# Reading a nanobody interface on a PRC-barrel domain, one mutation at a time

The target is a PRC-barrel domain containing protein, possibly only one domain of the full chain:
MTVTFTDDDEGKVVVDASGNTLGLVTQIEGDTAYVDPDPSLTETIKADMGWADTESDEYTVDETAVETKASEKLHLRGNL

The binder is a nanobody (VHH), and this is the starting design:
EVQLVESGGGLVQAGGSLRLSCVASGITISDNVMAWYRQPPGNERDWVATIEDDLTGYADSVKGRFTVSRDNAKNTLYLQMNSLEPEDTATYYCWDKTNKIWGQGTLVTVSS

Folding the sequences together gives this model.
């Protein structure tokens, strides 16, 4: 079942399937969450996330990438 | 009893600064996802900022002007608000996202 984003998901921490912190949701727009990535992420991890360098620094997660929502976190699927 | 108590609100001129505090009791906030929200008069409560450990994030409308921080020894969450605008007028709430606990709010009024 695909999760549905609402404005209440703003400010949630994004974690991968292993529980590693990936970043923080700054805006929800439709079915897309905009994420400020954790500054400690390596470039390899960012590339695996599809967050490889862009001119706008827009890092996003869509609803289909989310396994579950908790009150404070979005838990991503293991095969982004 | 678990409480979050905000303080530091008041009347301030546009361009001014305020620092809000949120003191927690009955819980320890050091490992929690903590947030600031605000509710402008007659509007819905809007997300302002979140902090977990050293990770912080801000709504676009406040980025660069507001800074969230916390002092774990004092079990206190802070919001430093600079370059305040009339649009920042709202009741500001502390929110423990992990435990789903709201504070009572502190009113900030920014006048031109």
């Amino acid at each position: 079942m695909t999760v549905t984003f609402t404005d209440d998901d703003e400010g949630k921490v994004v974690v991968d399937a292993s529980g590693n912190t990936l970043g923080l949701v700054t805006q929800i727009e439709g079915d897309t969450a905009y994420v400020d990535p954790d500054p400690s992420l390596t470039e390899t991890i960012k590339a695996d996330m599809g967050w490889a360098d862009t001119e706008s620094d827009e890092y996003t997660v869509d609803e289909t990438a989310v396994e579950t929502k908790a009150s404070e976190k979005l838990h991503l699927r293991g095969n982004l | 009893e678990v409480q979050l108590v905000e303080s530091g609100g008041g009347l301030v001129q546009a361009g001014g600064s305020l620092r809000l505090s949120c003191v927690a009791s009955g819980i320890t906030i050091s490992d929690n996802v903590m947030a600031w929200y605000r509710q402008p008069p007659g509007n819905e409560r809007d997300w302002v900022a979140t902090i977990e450990d050293d990770l912080t994030g801000y709504a676009d409308s406040v980025k660069g002007r507001f800074t969230v921080s916390r002092d774990n020894a004092k079990n206190t969450l802070y919001l430093q608000m600079n370059s305040l605008e009339p649009e920042d007028t709202a009741t500001y709430y502390c929110w423990d996202k992990t435990n789903k606990i709201w504070g009572q709010g502190t009113l900030v009024t920014v006048s031109s």

Numbering is sequential along each chain as shown, so the nanobody numbers follow no antibody scheme.

The site on the target is mostly strand and loop. G11, K12 and V13 form one stretch, with G23 and L24 beside them in the interface, D36 and D38 on one side, and S71, E72 and K73 on another. In the nanobody, CDR2 brings T50, E52 and L55 to G11, V13, G23, L24 and D38. CDR3 brings K97 and K100 to G11, S71 and E72. V33 in CDR1 touches V13 and E72, while W47 and K63 help from the framework.

Structures and binding changes alike are a computational model's predictions; nobody has observed them in an experiment. Each step below mutates the working design, meaning the best one so far.

## 1. L55E/K97R

L55 sits in CDR2, with its greasy side chain against G23, L24 and D38 of the target. K97, in CDR3, packs against G11 and E72, and its backbone hydrogen-bonds to S71.

Note re L55E/K97R: the pair is predicted to weaken affinity for the target by a large margin. The working design stays as it was.

The model finds no placement it trusts for this variant, so there are no new contacts to read. One plausible problem is E55, which would put a negative charge near D38. The two mutations arrive together, though, so this step alone can't assign the blame.

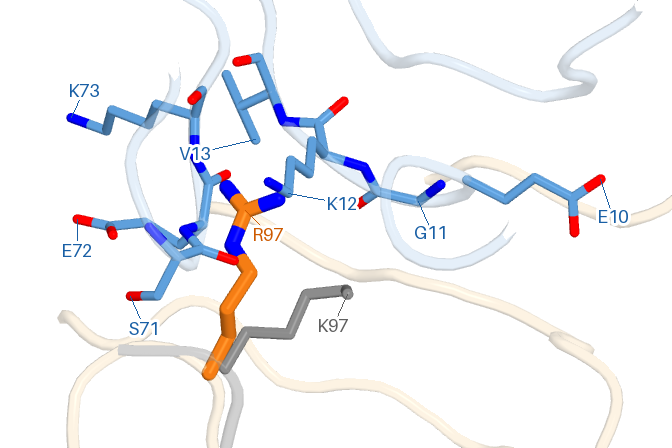
Close-up of K97R laid onto the earlier design's pose, with the old side chain in gray, the new one in orange and target residues E10, G11, K12, V13, S71, E72 and K73 in blue. In every panel, a dashed line is a polar contact in that particular model; the text goes by what most predictions agree on, which may be fewer bonds.

## 2. V33H/T50L

V33 is the CDR1 residue resting on V13 and E72. T50, in CDR2, is small and polar: its side chain hydrogen-bonds to the backbone of G11 and also touches L24.

So here's the deal with the V33H/T50L variant: it is predicted to bind the target much worse. The starting design remains the working design.

Again the modelled complex is too uncertain to give contacts. Leucine can't make the hydrogen bond that T50 makes to G11, which may be part of the trouble, but V33H changes at the same time and its share is unknown.

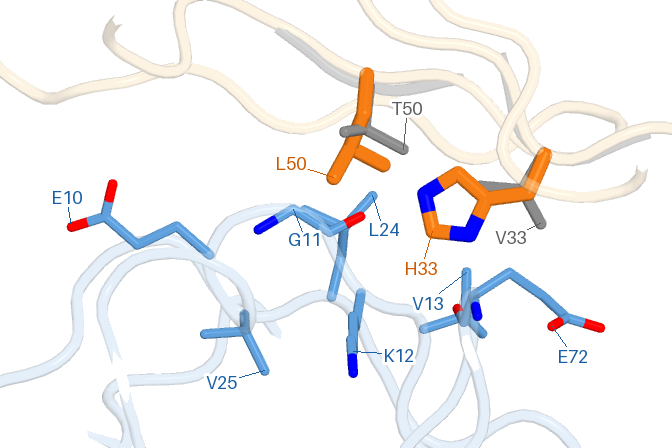
Close-up of V33H and T50L laid onto the earlier design's pose, old side chains gray and new ones orange, with target residues E10, G11, K12, V13, L24, V25 and E72 in blue.

## 3. T56W/T98V

Both threonines are peripheral. T56 in CDR2 just grazes L24, and T98 in CDR3 makes only slight contact with S71 and E72.

With T56W/T98V, the predicted association of this binder with the target seems to deteriorate, and badly. Neither mutation is kept.

No reliable pose comes out, so the contacts don't explain the loss. Tryptophan is far bulkier than threonine and may not fit at 56, but that is a guess, and V98 could matter just as much.

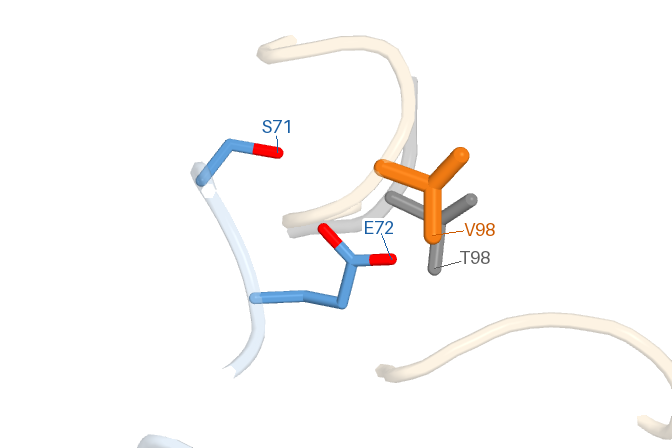
Close-up of T98V laid onto the earlier design's pose, the old side chain gray and the new one orange, with target residues S71 and E72 in blue.

## 4. K97R

This is one of the step 1 mutations on its own. K97 still packs on G11 and E72 in the working design, with its backbone bonded to S71.

Consider K97R. Relative to the working design, the predicted affinity of this binder for the target is raised. K97R is carried forward.

The side chain of R97 now hydrogen-bonds to the backbone of D8 and S71. It packs on E72, and the backbone bond to S71 survives. The positive charge does sit close to K12, which is normally unfavorable. The likely gain is arginine's greater capacity for hydrogen bonds. It also shifts suspicion for step 1 towards L55E.

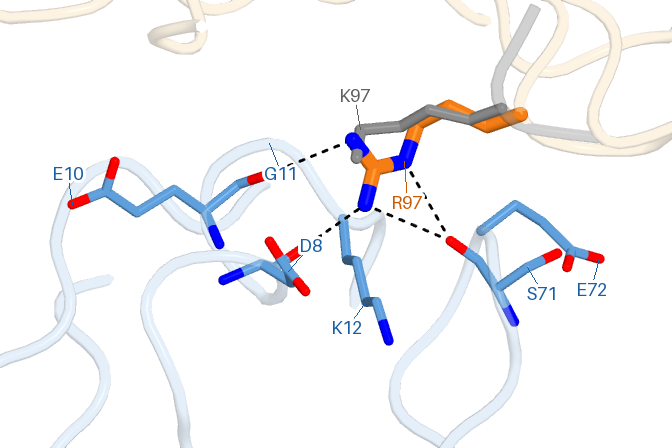
Close-up of K97R, the old side chain gray and the new one orange, with target residues D8, E10, G11, K12, S71 and E72 in blue.

## 5. T98N

T98 is next door to the new R97, and still makes only light contact with S71 and E72.

Binding to the target is what is examined for the T98N variant, and the predicted result is a heavy loss relative to the working design, which stays unchanged.

The model can't settle on a pose. Threonine and asparagine are both polar and not very different in size, and T98 does little at the interface, so nothing in the contacts accounts for a drop this large.

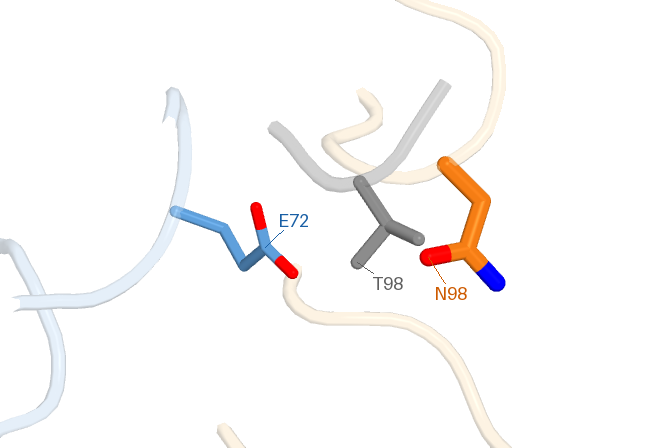
Close-up of T98N laid onto the earlier design's pose, the old side chain gray and the new one orange, with target residue E72 in blue.

## 6. D54E

D54 is in CDR2 but has no steady contact with the target.

Judged against the working design, D54E confers no real change in predicted binding to the target. It is not carried forward.

E54 has no steady contact either. The mutation keeps the negative charge and adds a little length at a position that isn't touching anything, so a flat result is what you'd expect.

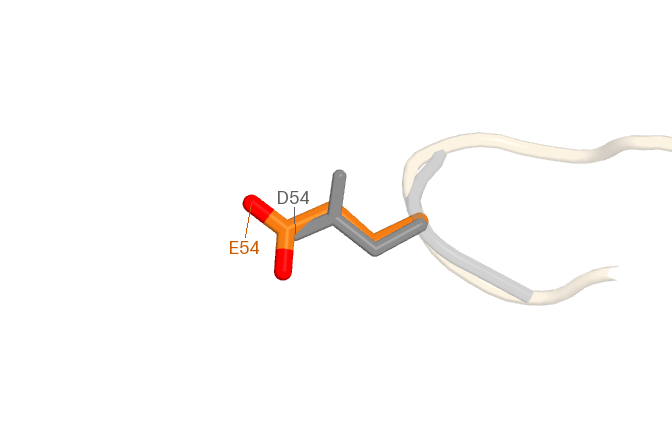
Close-up of D54E, the old side chain gray and the new one orange, with no target residue close enough to be drawn.

## 7. E52D

E52, also in CDR2, packs on V13 and, in the working design, forms a salt bridge with K73.

Note re E52D: it is predicted to leave affinity for the target about as is. E52 stays in the working design.

D52 still packs on V13, but the salt bridge to K73 is gone, probably because aspartate is shorter. Losing it costs nothing noticeable in the prediction, which suggests that this charge pair contributes little.

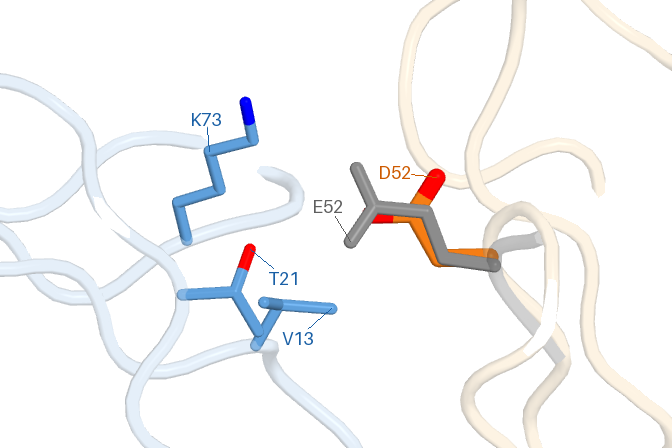
Close-up of E52D, the old side chain gray and the new one orange, with target residues V13, T21 and K73 in blue.

## 8. E52Y/K100T

The same E52 changes again, this time with K100, a CDR3 residue that packs on S71.

So here's the deal with the E52Y/K100T variant: it is predicted to bind the target better. Both mutations go into the working design.

Y52 packs on V13 without the salt bridge to K73, and T100 makes only slight contact with S71. An aromatic ring offers V13 a broader nonpolar surface than glutamate does, which may be where the gain comes from. No variant here separates the two mutations, so the credit stays shared.

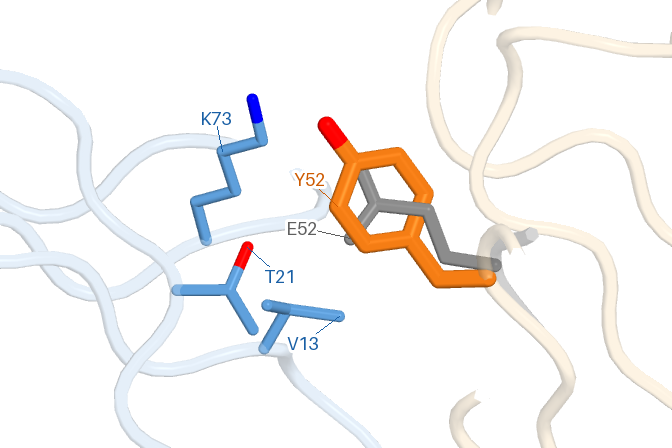
Close-up of E52Y, the old side chain gray and the new one orange, with target residues V13, T21 and K73 in blue.

## 9. T50L

Here is the other half of step 2, without V33H. T50 is still hydrogen-bonding to the backbone of G11 and packing on G11 and L24.

With T50L, the predicted association of this binder with the target seems to deteriorate sharply. T50 stays.

Once more there is no dependable pose. T50L is enough to bring on a large predicted loss by itself, which fits the idea that the site needs the polar group facing G11. What V33H does remains unknown.

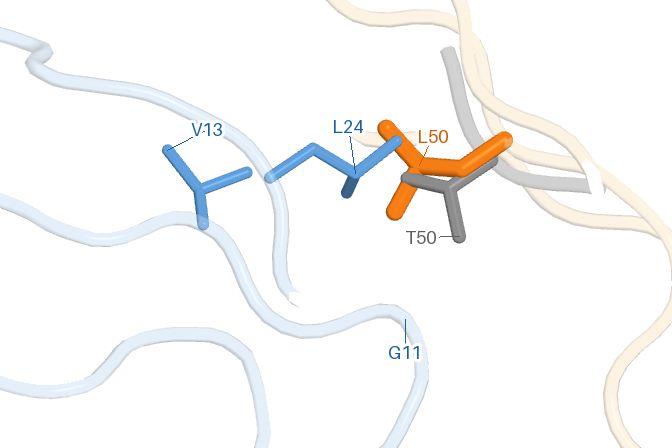
Close-up of T50L, the old side chain gray and the new one orange, with target residues G11, V13 and L24 in blue.

## 10. R97W

R97 is now hydrogen-bonding to the backbone of D8, E10 and S71. It packs on K12 and E72 despite the like charge of K12, and its own backbone bonds to S71.

Consider R97W. Relative to the working design, the predicted affinity of this binder for the target is lowered. R97 is retained.

W97 packs on K12, S71 and E72, but every hydrogen bond listed for R97 is gone, including the one from the backbone. The likely reading is that the added aromatic surface doesn't pay for those lost bonds.

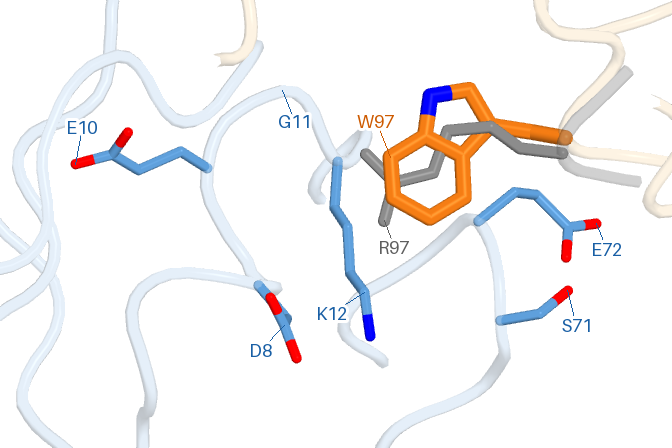
Close-up of R97W, the old side chain gray and the new one orange, with target residues D8, E10, G11, K12, S71 and E72 in blue.

## 11. L55S

L55 is still packed on G23, L24 and D38. This time it becomes a small polar residue, with no other mutation alongside.

Binding to the target is what is examined for the L55S variant, and the predicted result is a loss relative to the working design. L55 stays.

S55 hydrogen-bonds to D38 but no longer packs on G23 or L24. Elsewhere, the binder's Y37 gains a hydrogen bond to the backbone of E10, while K63 loses its salt bridge with D36. The loss of nonpolar contact probably outweighs the new hydrogen bonds, though the missing salt bridge may contribute.

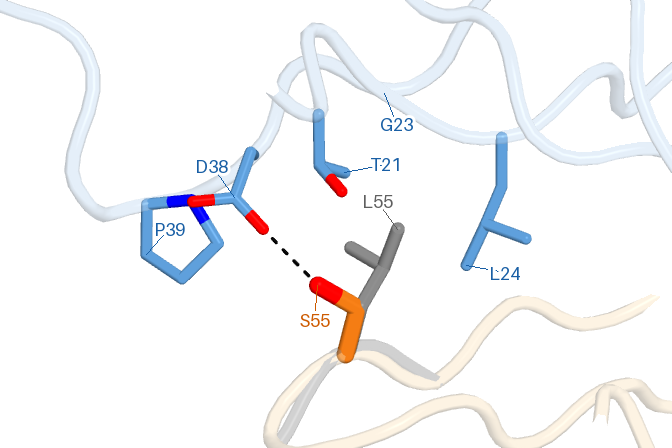
Close-up of L55S, the old side chain gray and the new one orange, with target residues T21, G23, L24, D38 and P39 in blue.

## 12. R97M/T98N/T100R

Three CDR3 positions change together. R97 has the hydrogen bonds described in step 10, while T98 and T100 both sit lightly at the edge, near S71.

Judged against the working design, R97M/T98N/T100R is predicted to confer improved binding to the target. All three mutations are carried forward.

M97 packs on G11, K12 and E72 and keeps the backbone bond to S71. N98 packs on E72, and R100 on S71. Methionine gives up the side-chain hydrogen bonds but also removes the positive charge beside K12, which may help. T98N did very badly alone in step 5, so its effect seems to depend on its neighbors, and the gain belongs to the trio.

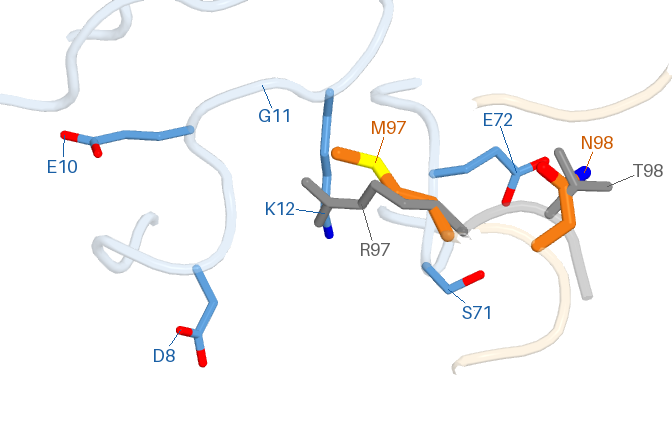
Close-up of R97M and T98N, old side chains gray and new ones orange, with target residues D8, E10, G11, K12, S71 and E72 in blue.

## 13. L55N/T56L

L55 holds its usual place on G23, L24 and D38. Its neighbor T56 lightly touches L24 and D36.

Note re L55N/T56L: the pair is predicted to weaken affinity for the target severely. The working design doesn't change.

No trustworthy pose emerges. Swapping L55 for a polar side chain probably hurts, as it does in step 11, but T56L may add to the damage.

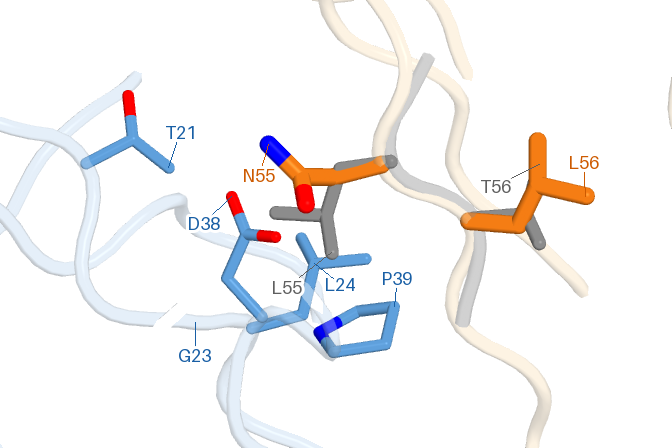
Close-up of L55N and T56L laid onto the earlier design's pose, old side chains gray and new ones orange, with target residues T21, G23, L24, D38 and P39 in blue.

## 14. L55E/G57D

L55 is mutated again, now with G57, a CDR2 glycine that only brushes L24.

So here's the deal with the L55E/G57D variant: it is predicted to bind the target far worse. Both original residues stay.

The pose is again too uncertain to read. The pair adds two negative charges to a region where the target already has D36 and D38, so repulsion is a reasonable suspect. How the blame divides between them isn't shown.

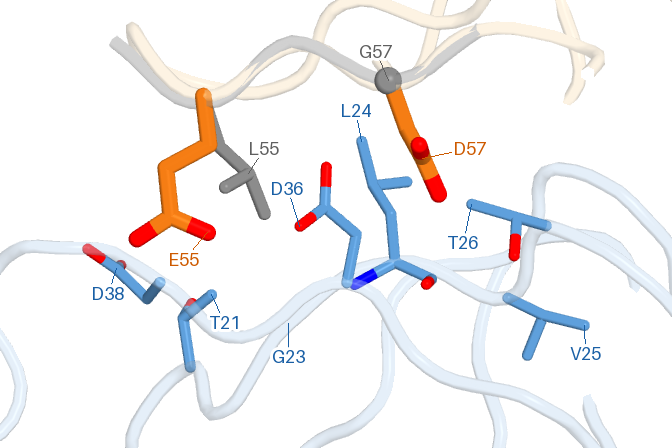
Close-up of L55E and G57D laid onto the earlier design's pose, old side chains gray and new ones orange, with target residues T21, G23, L24, V25, T26, D36 and D38 in blue.

## 15. Y52V

Y52, carried since step 8, now packs on both V13 and K73.

With Y52V, the predicted association of this binder with the target seems to deteriorate. Y52 is kept.

V52 still packs on V13 but no longer reaches K73. Valine is nonpolar too, only much smaller, so the likely cost is lost contact surface.

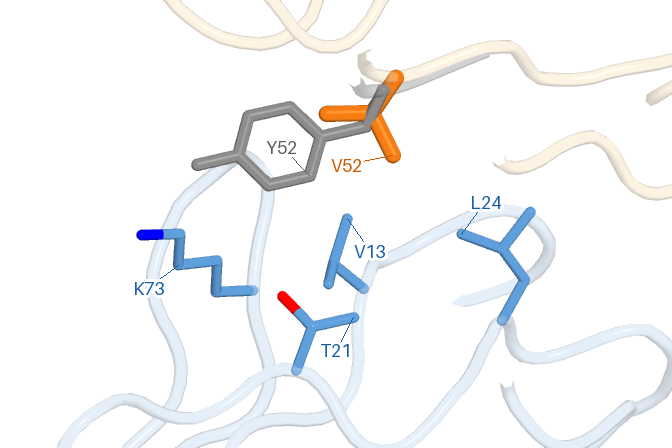
Close-up of Y52V, the old side chain gray and the new one orange, with target residues V13, T21, L24 and K73 in blue.

## 16. G57A

G57 returns without L55E, still just brushing L24.

Consider G57A. Relative to the working design, the predicted affinity of this binder for the target is raised. G57A joins the working design.

A57 now packs on L24. In exchange, Y52 loses its contact with K73 and L55 its contact with G23. The added methyl group probably helps by giving L24 a small nonpolar partner.

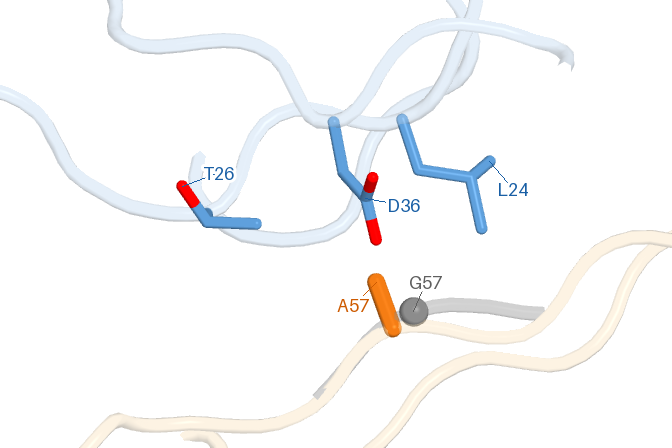
Close-up of G57A, the old side chain gray and the new one orange, with target residues L24, T26 and D36 in blue.

## The final design

The last working design is the best overall, and is predicted to bind far better than the starting one. It carries E52Y, G57A, K97M, T98N and K100R:
EVQLVESGGGLVQAGGSLRLSCVASGITISDNVMAWYRQPPGNERDWVATIYDDLTAYADSVKGRFTVSRDNAKNTLYLQMNSLEPEDTATYYCWDMNNRIWGQGTLVTVSS

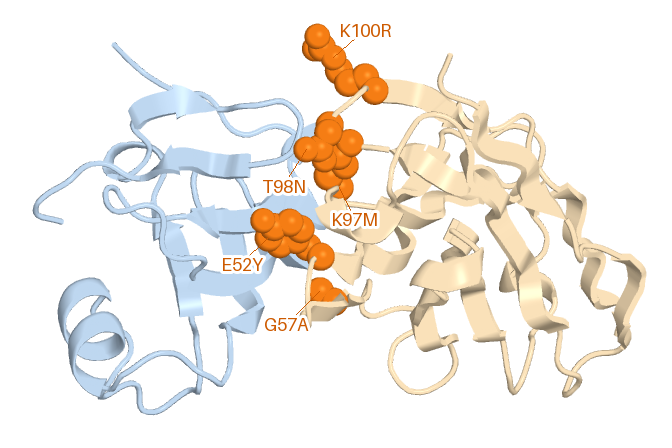
The whole final complex, with the target in pale blue, the binder in pale orange and the side chains that differ from the start as orange spheres.

## What this target wants from a binder

The predictions favor a nonpolar CDR2 surface against L24 and V13. Keep leucine at 55: serine alone is worse, and the pairs containing asparagine or glutamate do far worse. At 57, alanine beats glycine, while aspartate has only been seen in a failing pair. At 52, tyrosine looks better than valine, though its original gain was shared with K100T.

T50 is the polar exception. Its side chain bonds to the backbone of G11, and leucine fails there both times.

In CDR3, position 97 favors a long, flexible side chain that keeps the backbone bond to S71. Arginine beats lysine, tryptophan loses to arginine, and methionine does well alongside N98 and R100. Don't take N98 out of that setting, since it fails alone in an earlier background.

Avoid adding negative charge near D36 and D38, and be wary of changing T56, whose two mutations both appear in failing pairs. V33 is best left alone for now: histidine was never tried there without T50L. Position 54 seems free to vary, at least between aspartate and glutamate.